The lone cysteine of an Imm63 family immunity protein from Clostridium sat in a helix at the site considered here, where a nanobody (VHH) was modelled against that target. All structures and binding effects described below were computed, and none was measured.

Target sequence: MKKSAYHYVISEKRQEIKHQVTKNLDELLYSTFKYITFEMACDYEVRNRMEGQDFRRLLFNKQLELINLISEEFSLLLKTEIEVILKKYPFKD

Starting nanobody: QVQLQESGGGLVQAGGSLRLSCAASGSEVVFGYVTWYRQAPGKQREWVATMRSNGKLKYASSVEGRFTLSRDNAKNTVYLQMNSLKPEDTAVYYCNLEDPEGDYWGQGTQVTVSS

Predicted starting complex, target first:
């Protein structure tokens, strides 16, 4: 019975490690695509700036559109982060 | 809070050169996107050039090959080297710093190119 208990403990540790790696990968992917889509949205916004409007309206909408093409889950995460930013720094238009 | 100060504008003959500076102060500045715009009297503000935080440079087609962006991180300053100036380059030049919390503008510096 020692072998059975040892294999069970090893299996639980492998599951925990797999969860840790998967969570870290998701966090890395989100951070990477957030950066990429932010850079793309900035390039778009500076060329299409609308006078009299807070530049972040166009910037954030474009970024959300782009990241949603990659992952709807990432789009929801980004939307939440944007809401936190806007609570502290509301649009000024 | 970030404050931007442009300098280096002036009067120059066509074919001449000027170097504009955009100095940032007020905190440790993280250059997100630094963009030069220009505005001639009676016209809309025009995008000129952008430096990304990673140093990647983009230029409007009307200035590409003549204008060069650079930065000095130690001085928190971005430069716009303007060569082969034309009367059409006459404008007030503004630097703009963007980040997700908002943008910051300098006061502008006048560039006048005489024929």
């Amino acid at each position: 019975m020692k072998k059975s208990a040892y294999h069970y403990v090893i299996s639980e540790k492998r599951q925990e490690i797999k969860h840790q790696v998967t969570k870290n990968l998701d966090e890395l992917l989100y951070s990477t695509f957030k950066y990429i889509t932010f850079e793309m949205a900035c390039d778009y916004e500076v060329r299409n700036r609308m006078e009299g409007q807070d530049f972040r309206r166009l910037l954030f909408n474009k970024q959300l559109e782009l990241i949603n093409l990659i992952s709807e889950e990432f789009s929801l995460l980004l939307k939440t982060e944007i809401e936190v930013i806007l609570k502290k720094y509301p649009f000024k238009d | 809070q970030v404050q931007l100060q442009e300098s280096g504008g002036g009067l120059v003959q066509a074919g001449g050169s000027l170097r504009l500076s955009c100095a940032a102060s007020g905190s440790e500045v993280v250059f997100g996107y630094v963009t030069w715009y220009r505005q001639a009297p009676g016209k809309q503000r025009e995008w000129v050039a952008t430096m990304r935080s990673n140093g990647k440079l983009k230029y409007a087609s009307s200035v590409e090959g003549r204008f060069t962006l650079s930065r000095d991180n130690a001085k928190n300053t971005v430069y716009l080297q303007m060569n082969s100036l034309k009367p059409e380059d006459t404008a007030v030049y503004y630097c703009n710093l963007e980040d997700p919390e908002g943008d910051y503008w300098g006061q502008g510096t006048q560039v006048t190119v005489s024929s």

Residues were numbered sequentially along each chain, not by an antibody scheme. Every substitution was made in the nanobody, and each trial was compared with the reference, meaning the best design up to that point.

In trial 1, Y33I+N96Q was predicted to be harmful. It placed a branched aliphatic side chain in CDR1 and lengthened an amide in CDR3. Neither the starting design nor the variant could be placed reliably on the target, so no contacts explained the difference.

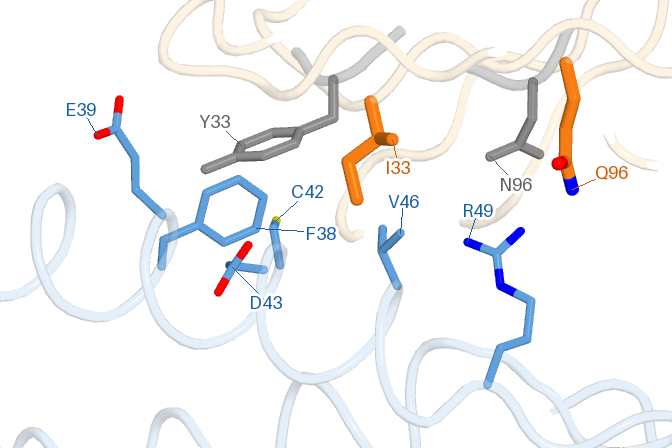
Y33I+N96Q is shown with old side chains in gray, new ones in orange, and target residues including C42, V46 and R49 in blue. The close-ups each come from a single predicted structure, whose polar contacts are dashed; the text goes by what most predictions agree on, which may be fewer bonds.

Y33L, in trial 2, was predicted to be beneficial and was carried forward. The nanobody now adopted a defined pose, with L33 against target C42 and V46. Leucine suited this small nonpolar patch on the helix, where the larger tyrosine may have been hard to accommodate.

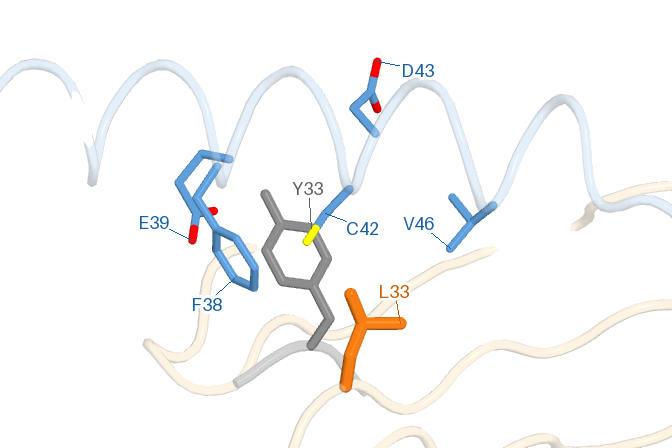
Y33L is shown beside target F38, E39, C42, D43 and V46.

Trial 3 introduced D103Y, which was predicted to be strongly deleterious. In the reference, D103 of CDR3 formed a salt bridge with target R49 and lay against target F55. The variant had no dependable pose, perhaps because a bulky, uncharged ring fitted poorly where a carboxylate had met the arginine.

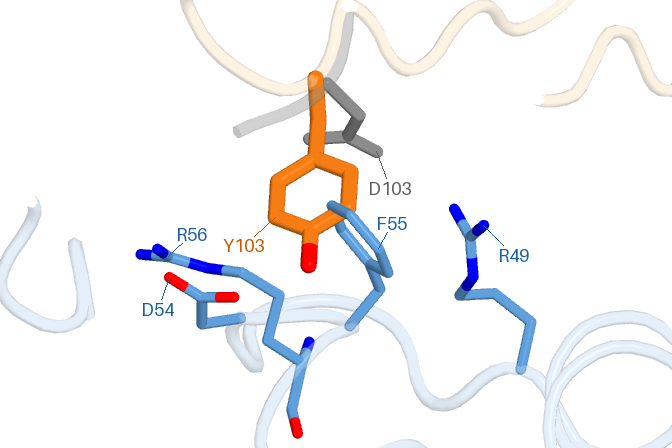
D103Y is overlaid on the earlier pose, near target R49, F55 and R56.

The pair L33G+E101D was predicted to be very harmful in trial 4. Glycine removed the side chain that met target C42 and V46. Aspartate shortened a CDR3 residue that had rested on target Y89 and made a backbone hydrogen bond to target K92. The pose became uncertain, and the two effects could not be separated.

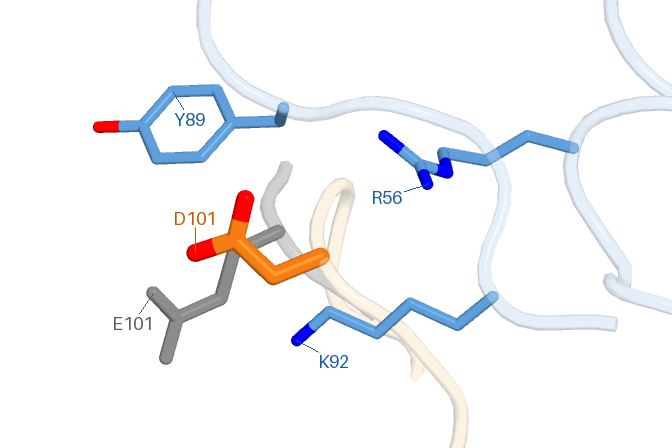
E101D is overlaid on the earlier pose, near target R56, Y89 and K92.

In trial 5, E98G+E101I was predicted to be deleterious. E98 of CDR3 had occupied a spot of mixed charge, pairing with target R49 and touching F55 while lying close to the target's acidic E45. The variant lost that side chain, gained a branched hydrophobic one at the position facing target Y89, and could not be docked reliably. Either change could have been responsible.

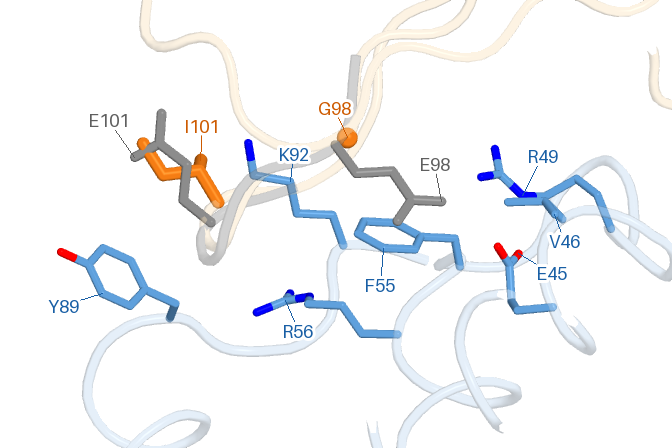
E98G+E101I is shown with target E45, R49, F55, Y89 and K92.

E98Q alone, in trial 6, was predicted to be severely harmful. The amide kept roughly the shape of glutamate but removed both its attraction to target R49 and its repulsion from target E45, and no credible pose remained. A charge may have mattered here, although the contacts did not fully explain so large an effect.

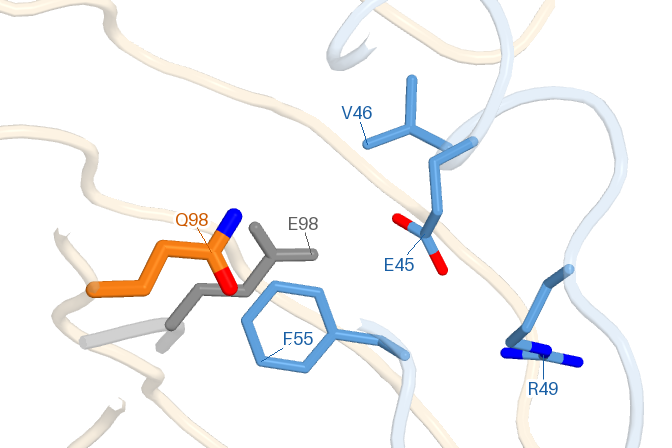
E98Q is shown among target E45, V46, R49 and F55.

For T50L+N96R, in trial 7, the predicted effect was strongly deleterious. T50 of CDR2 had only grazed target V46, whereas N96 had hydrogen-bonded to target R49. The variant lacked a defined pose. Setting one arginine against another was a plausible cause, but the larger side chain at position 50 could also have contributed.

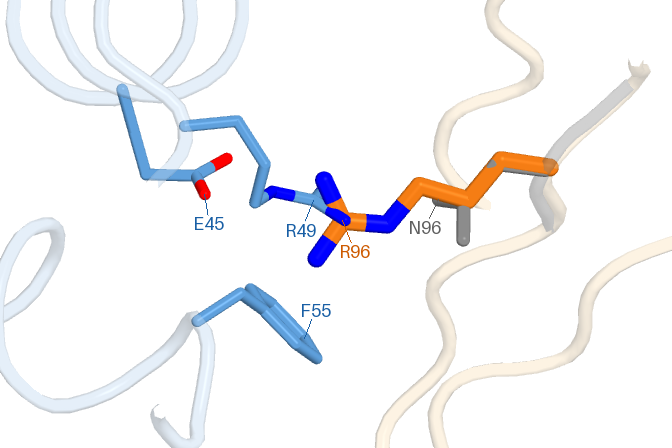
N96R is overlaid on the earlier pose, near target E45, R49 and F55.

Trial 8 tested N96D, which was predicted to be very harmful. A carboxylate might have been expected to turn the hydrogen bond with target R49 into a salt bridge, yet the nanobody could no longer be placed with confidence. The contacts did not explain this preference for the neutral amide.

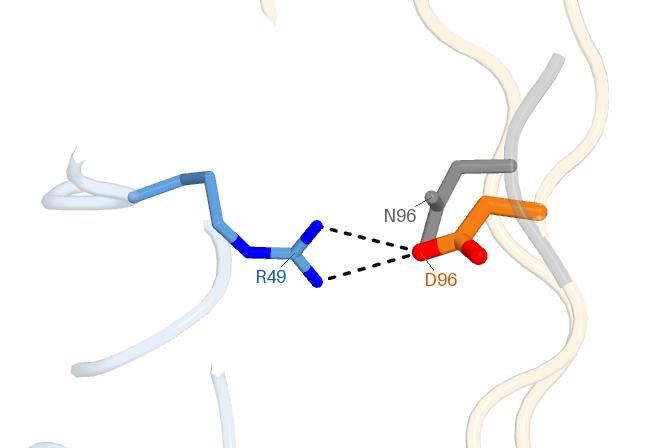
N96D is shown beside target R49.

P100E, in trial 9, was predicted to be helpful and entered the reference. This CDR3 position made a backbone hydrogen bond to target R56 both before and after, so no new contact accounted for the gain. Release of the proline's backbone constraint, or an added negative charge near the arginine, may have played a part.

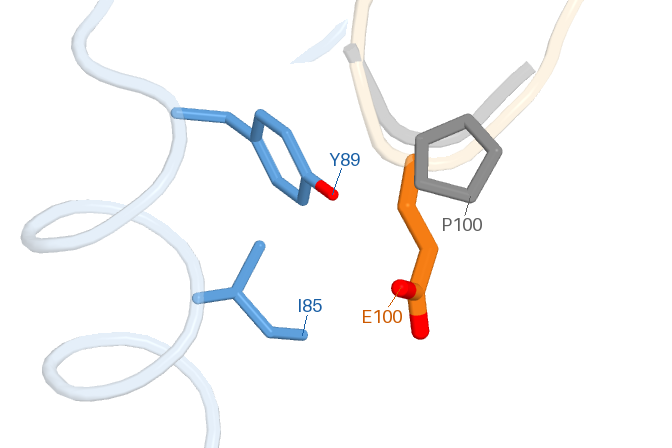
P100E is shown with target I85 and Y89.

In trial 10, E100Y was predicted to be deleterious. The tyrosine kept the backbone bond to target R56 and added packing against target F38, F60 and I85, but the pose shifted. Reaching this hydrophobic patch may have compromised the fit elsewhere.

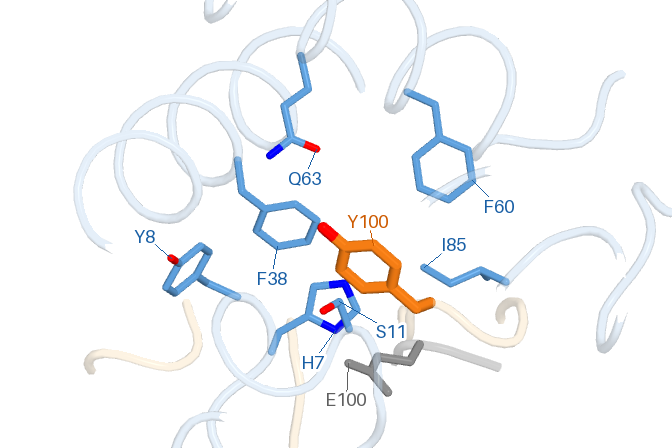
E100Y is shown with the old binder overlaid on the new pose, near target F38, F60 and I85.

The CDR2 substitution T50W was predicted to be harmful in trial 11. Where threonine had scarcely reached target V46, tryptophan packed against it and hydrogen-bonded to target D43. However, two hydrogen bonds to the target backbone disappeared, from nanobody Y37 to V46 and from nanobody R52 to E39. The indole appeared to gain its contacts at its neighbours' expense.

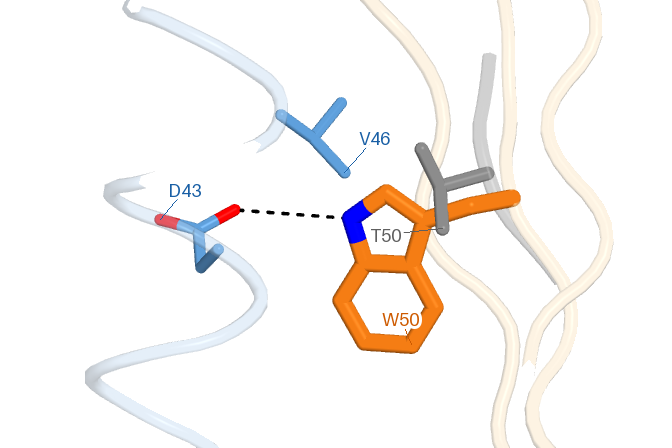
T50W is shown beside target D43 and V46.

Trial 12 introduced N96F, predicted to be highly deleterious. A phenyl ring could not reproduce the asparagine's hydrogen bond to target R49, and no reliable pose was found. Together with the aspartate result, this suggested a narrow preference for a small, neutral, polar side chain.

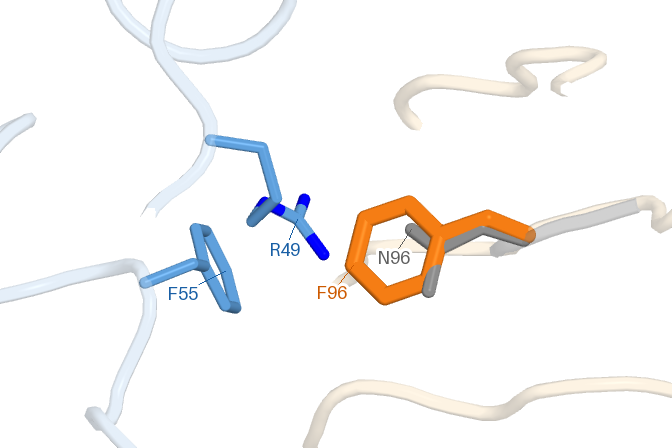
N96F is overlaid on the earlier pose, near target R49 and F55.

E98K+E101S was predicted to be beneficial in trial 13, and both substitutions were retained. K98 still touched target F55 but formed a salt bridge with target E45, in place of the glutamate's bridge to R49. S101 kept the packing on target Y89 and the backbone bond to K92, though not a hydrogen bond that E101 had by then made to Y89. Elsewhere, nanobody W105 came against target R49, nanobody K58 no longer lay near the like charge of target R47, and nanobody Y37 lost its bond to the target V46 backbone. Turning a repulsion from E45 into an attraction plausibly helped, but neither substitution was tested alone.

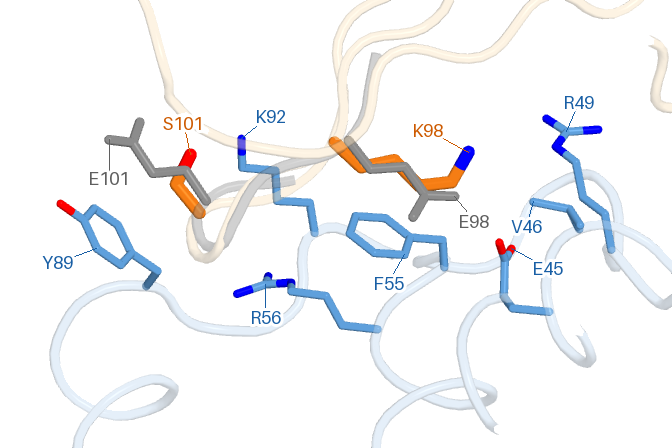
E98K+E101S is shown with target E45, R49, F55, Y89 and K92.

In trial 14, L33G+N54T was predicted to be neutral, leaving the reference unchanged. Glycine gave up the contact with target C42, and threonine in CDR2 replaced a hydrogen bond to target Y35 with glancing contacts to Y35 and E39. Leucine packing thus seemed dispensable by this stage, and its earlier benefit may have come partly from removing tyrosine.

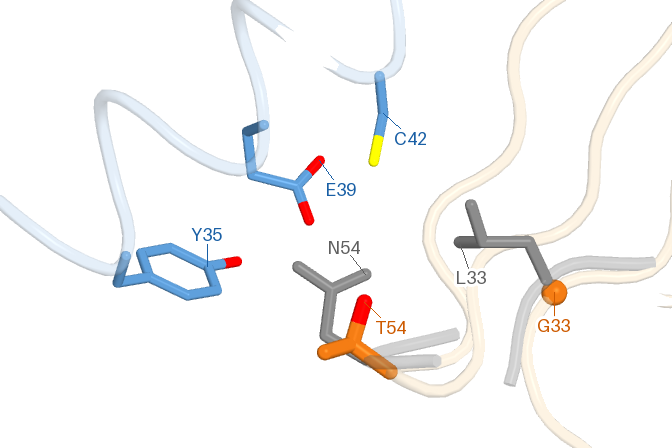
L33G+N54T is shown beside target Y35, E39 and C42.

R52H, in trial 15, was predicted to be harmless but was not adopted. R52 of CDR2 had formed salt bridges with target E39 and D43 and lain against C42, whereas histidine only packed against E39. Nanobody K56 gained a salt bridge with E39, which may have compensated.

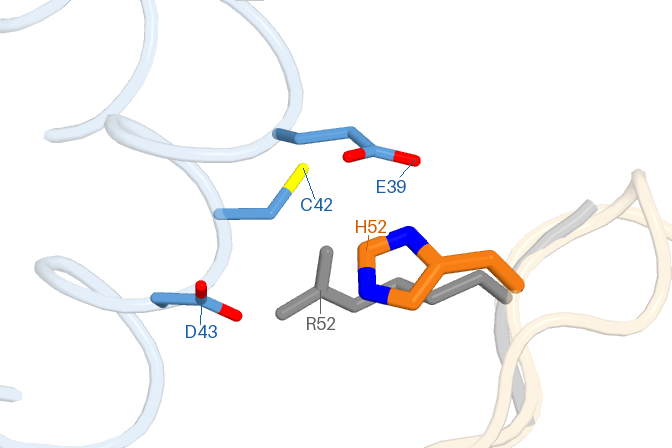
R52H is shown with target E39, C42 and D43.

Trial 16 combined V30G+D103E, which was predicted to be helpful and became the reference. Position 30 in CDR1 made no lasting target contact in either form. D103 had by now retained only its contact with target F55, and the longer glutamate kept this while restoring the salt bridge to target R49. The extra reach offered a likely explanation, although an indirect effect of glycine was not excluded.

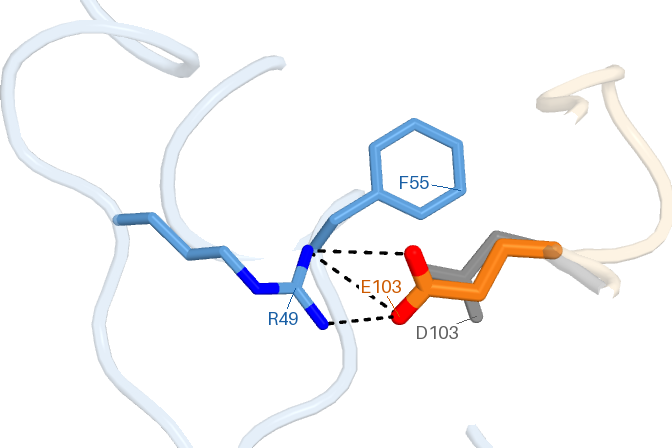
D103E is shown beside target R49 and F55.

On its own, N54T was predicted to be neutral in trial 17 and was not kept. Hydrogen bonds to target Y35 and E39 gave way to a marginal contact with Y35, and nanobody L33 lost its contact with target C42. These interactions apparently contributed little.

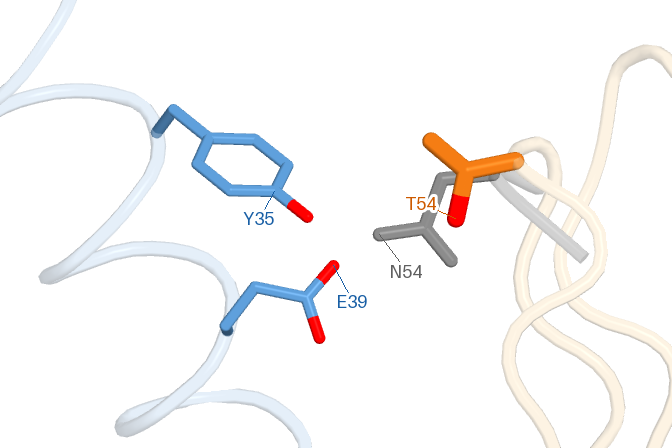
N54T is shown with target Y35 and E39.

In trial 18, F31Y+E100L was predicted to be deleterious. Neither aromatic residue at CDR1 position 31 engaged the target consistently. L100 preserved the backbone bond to target R56 and the packing on Y89, and also reached target I85. As with tyrosine at position 100, more hydrophobic contact brought no advantage, although F31Y could have shared in the loss.

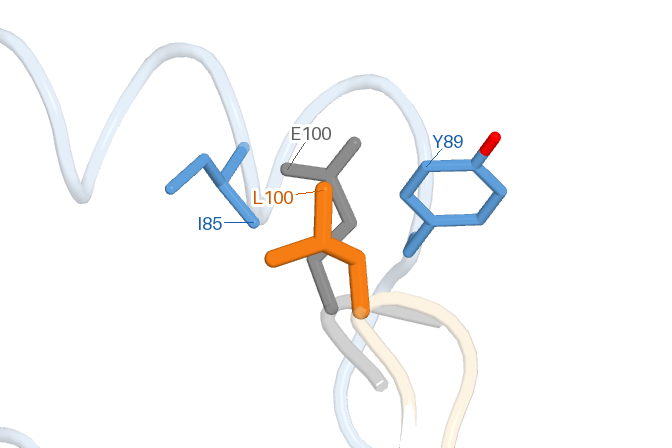
E100L is shown beside target I85 and Y89.

The best design overall came from trial 16 and carried V30G+Y33L+E98K+P100E+E101S+D103E. Together these substitutions were predicted to be highly beneficial relative to the start, and the interface was modelled with confidence.

Final nanobody: QVQLQESGGGLVQAGGSLRLSCAASGSEVGFGLVTWYRQAPGKQREWVATMRSNGKLKYASSVEGRFTLSRDNAKNTVYLQMNSLKPEDTAVYYCNLKDESGEYWGQGTQVTVSS

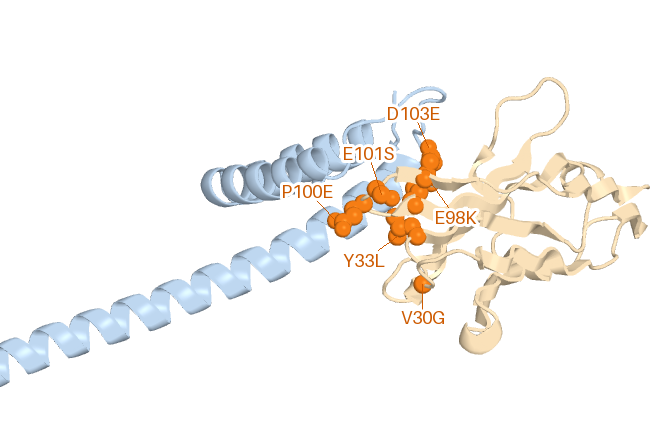
The whole final complex is shown with the target in pale blue, the nanobody in pale orange, and side chains that differ from the start as orange spheres.

Overall, the predictions favored a binder whose CDR3 matched the charged surface around target E45, R49 and F55. This meant asparagine at 96, a charged residue at 98 (best as lysine, together with serine at 101) and an acid at 103 able to reach R49. Positions 100 and 101 supplied backbone hydrogen bonds to target R56 and K92 and packed against Y89, with glutamate preferred at 100. Framework residues, which were never varied, completed the interface: Y37 and W105 met target R49, R45 paired with target E51, and W47 lay against target V46 and R47.

Along the target helix bearing Y35, E39, C42 and D43, the predictions were more permissive. Nanobody L33, R52 and N54 made the contacts, but each tolerated a smaller residue in the later designs. The predictions disfavored tyrosine at 33, aspartate at 96, glutamine at 98, and aromatic side chains at 50, 96, 100 or 103, even where a ring added contacts of its own.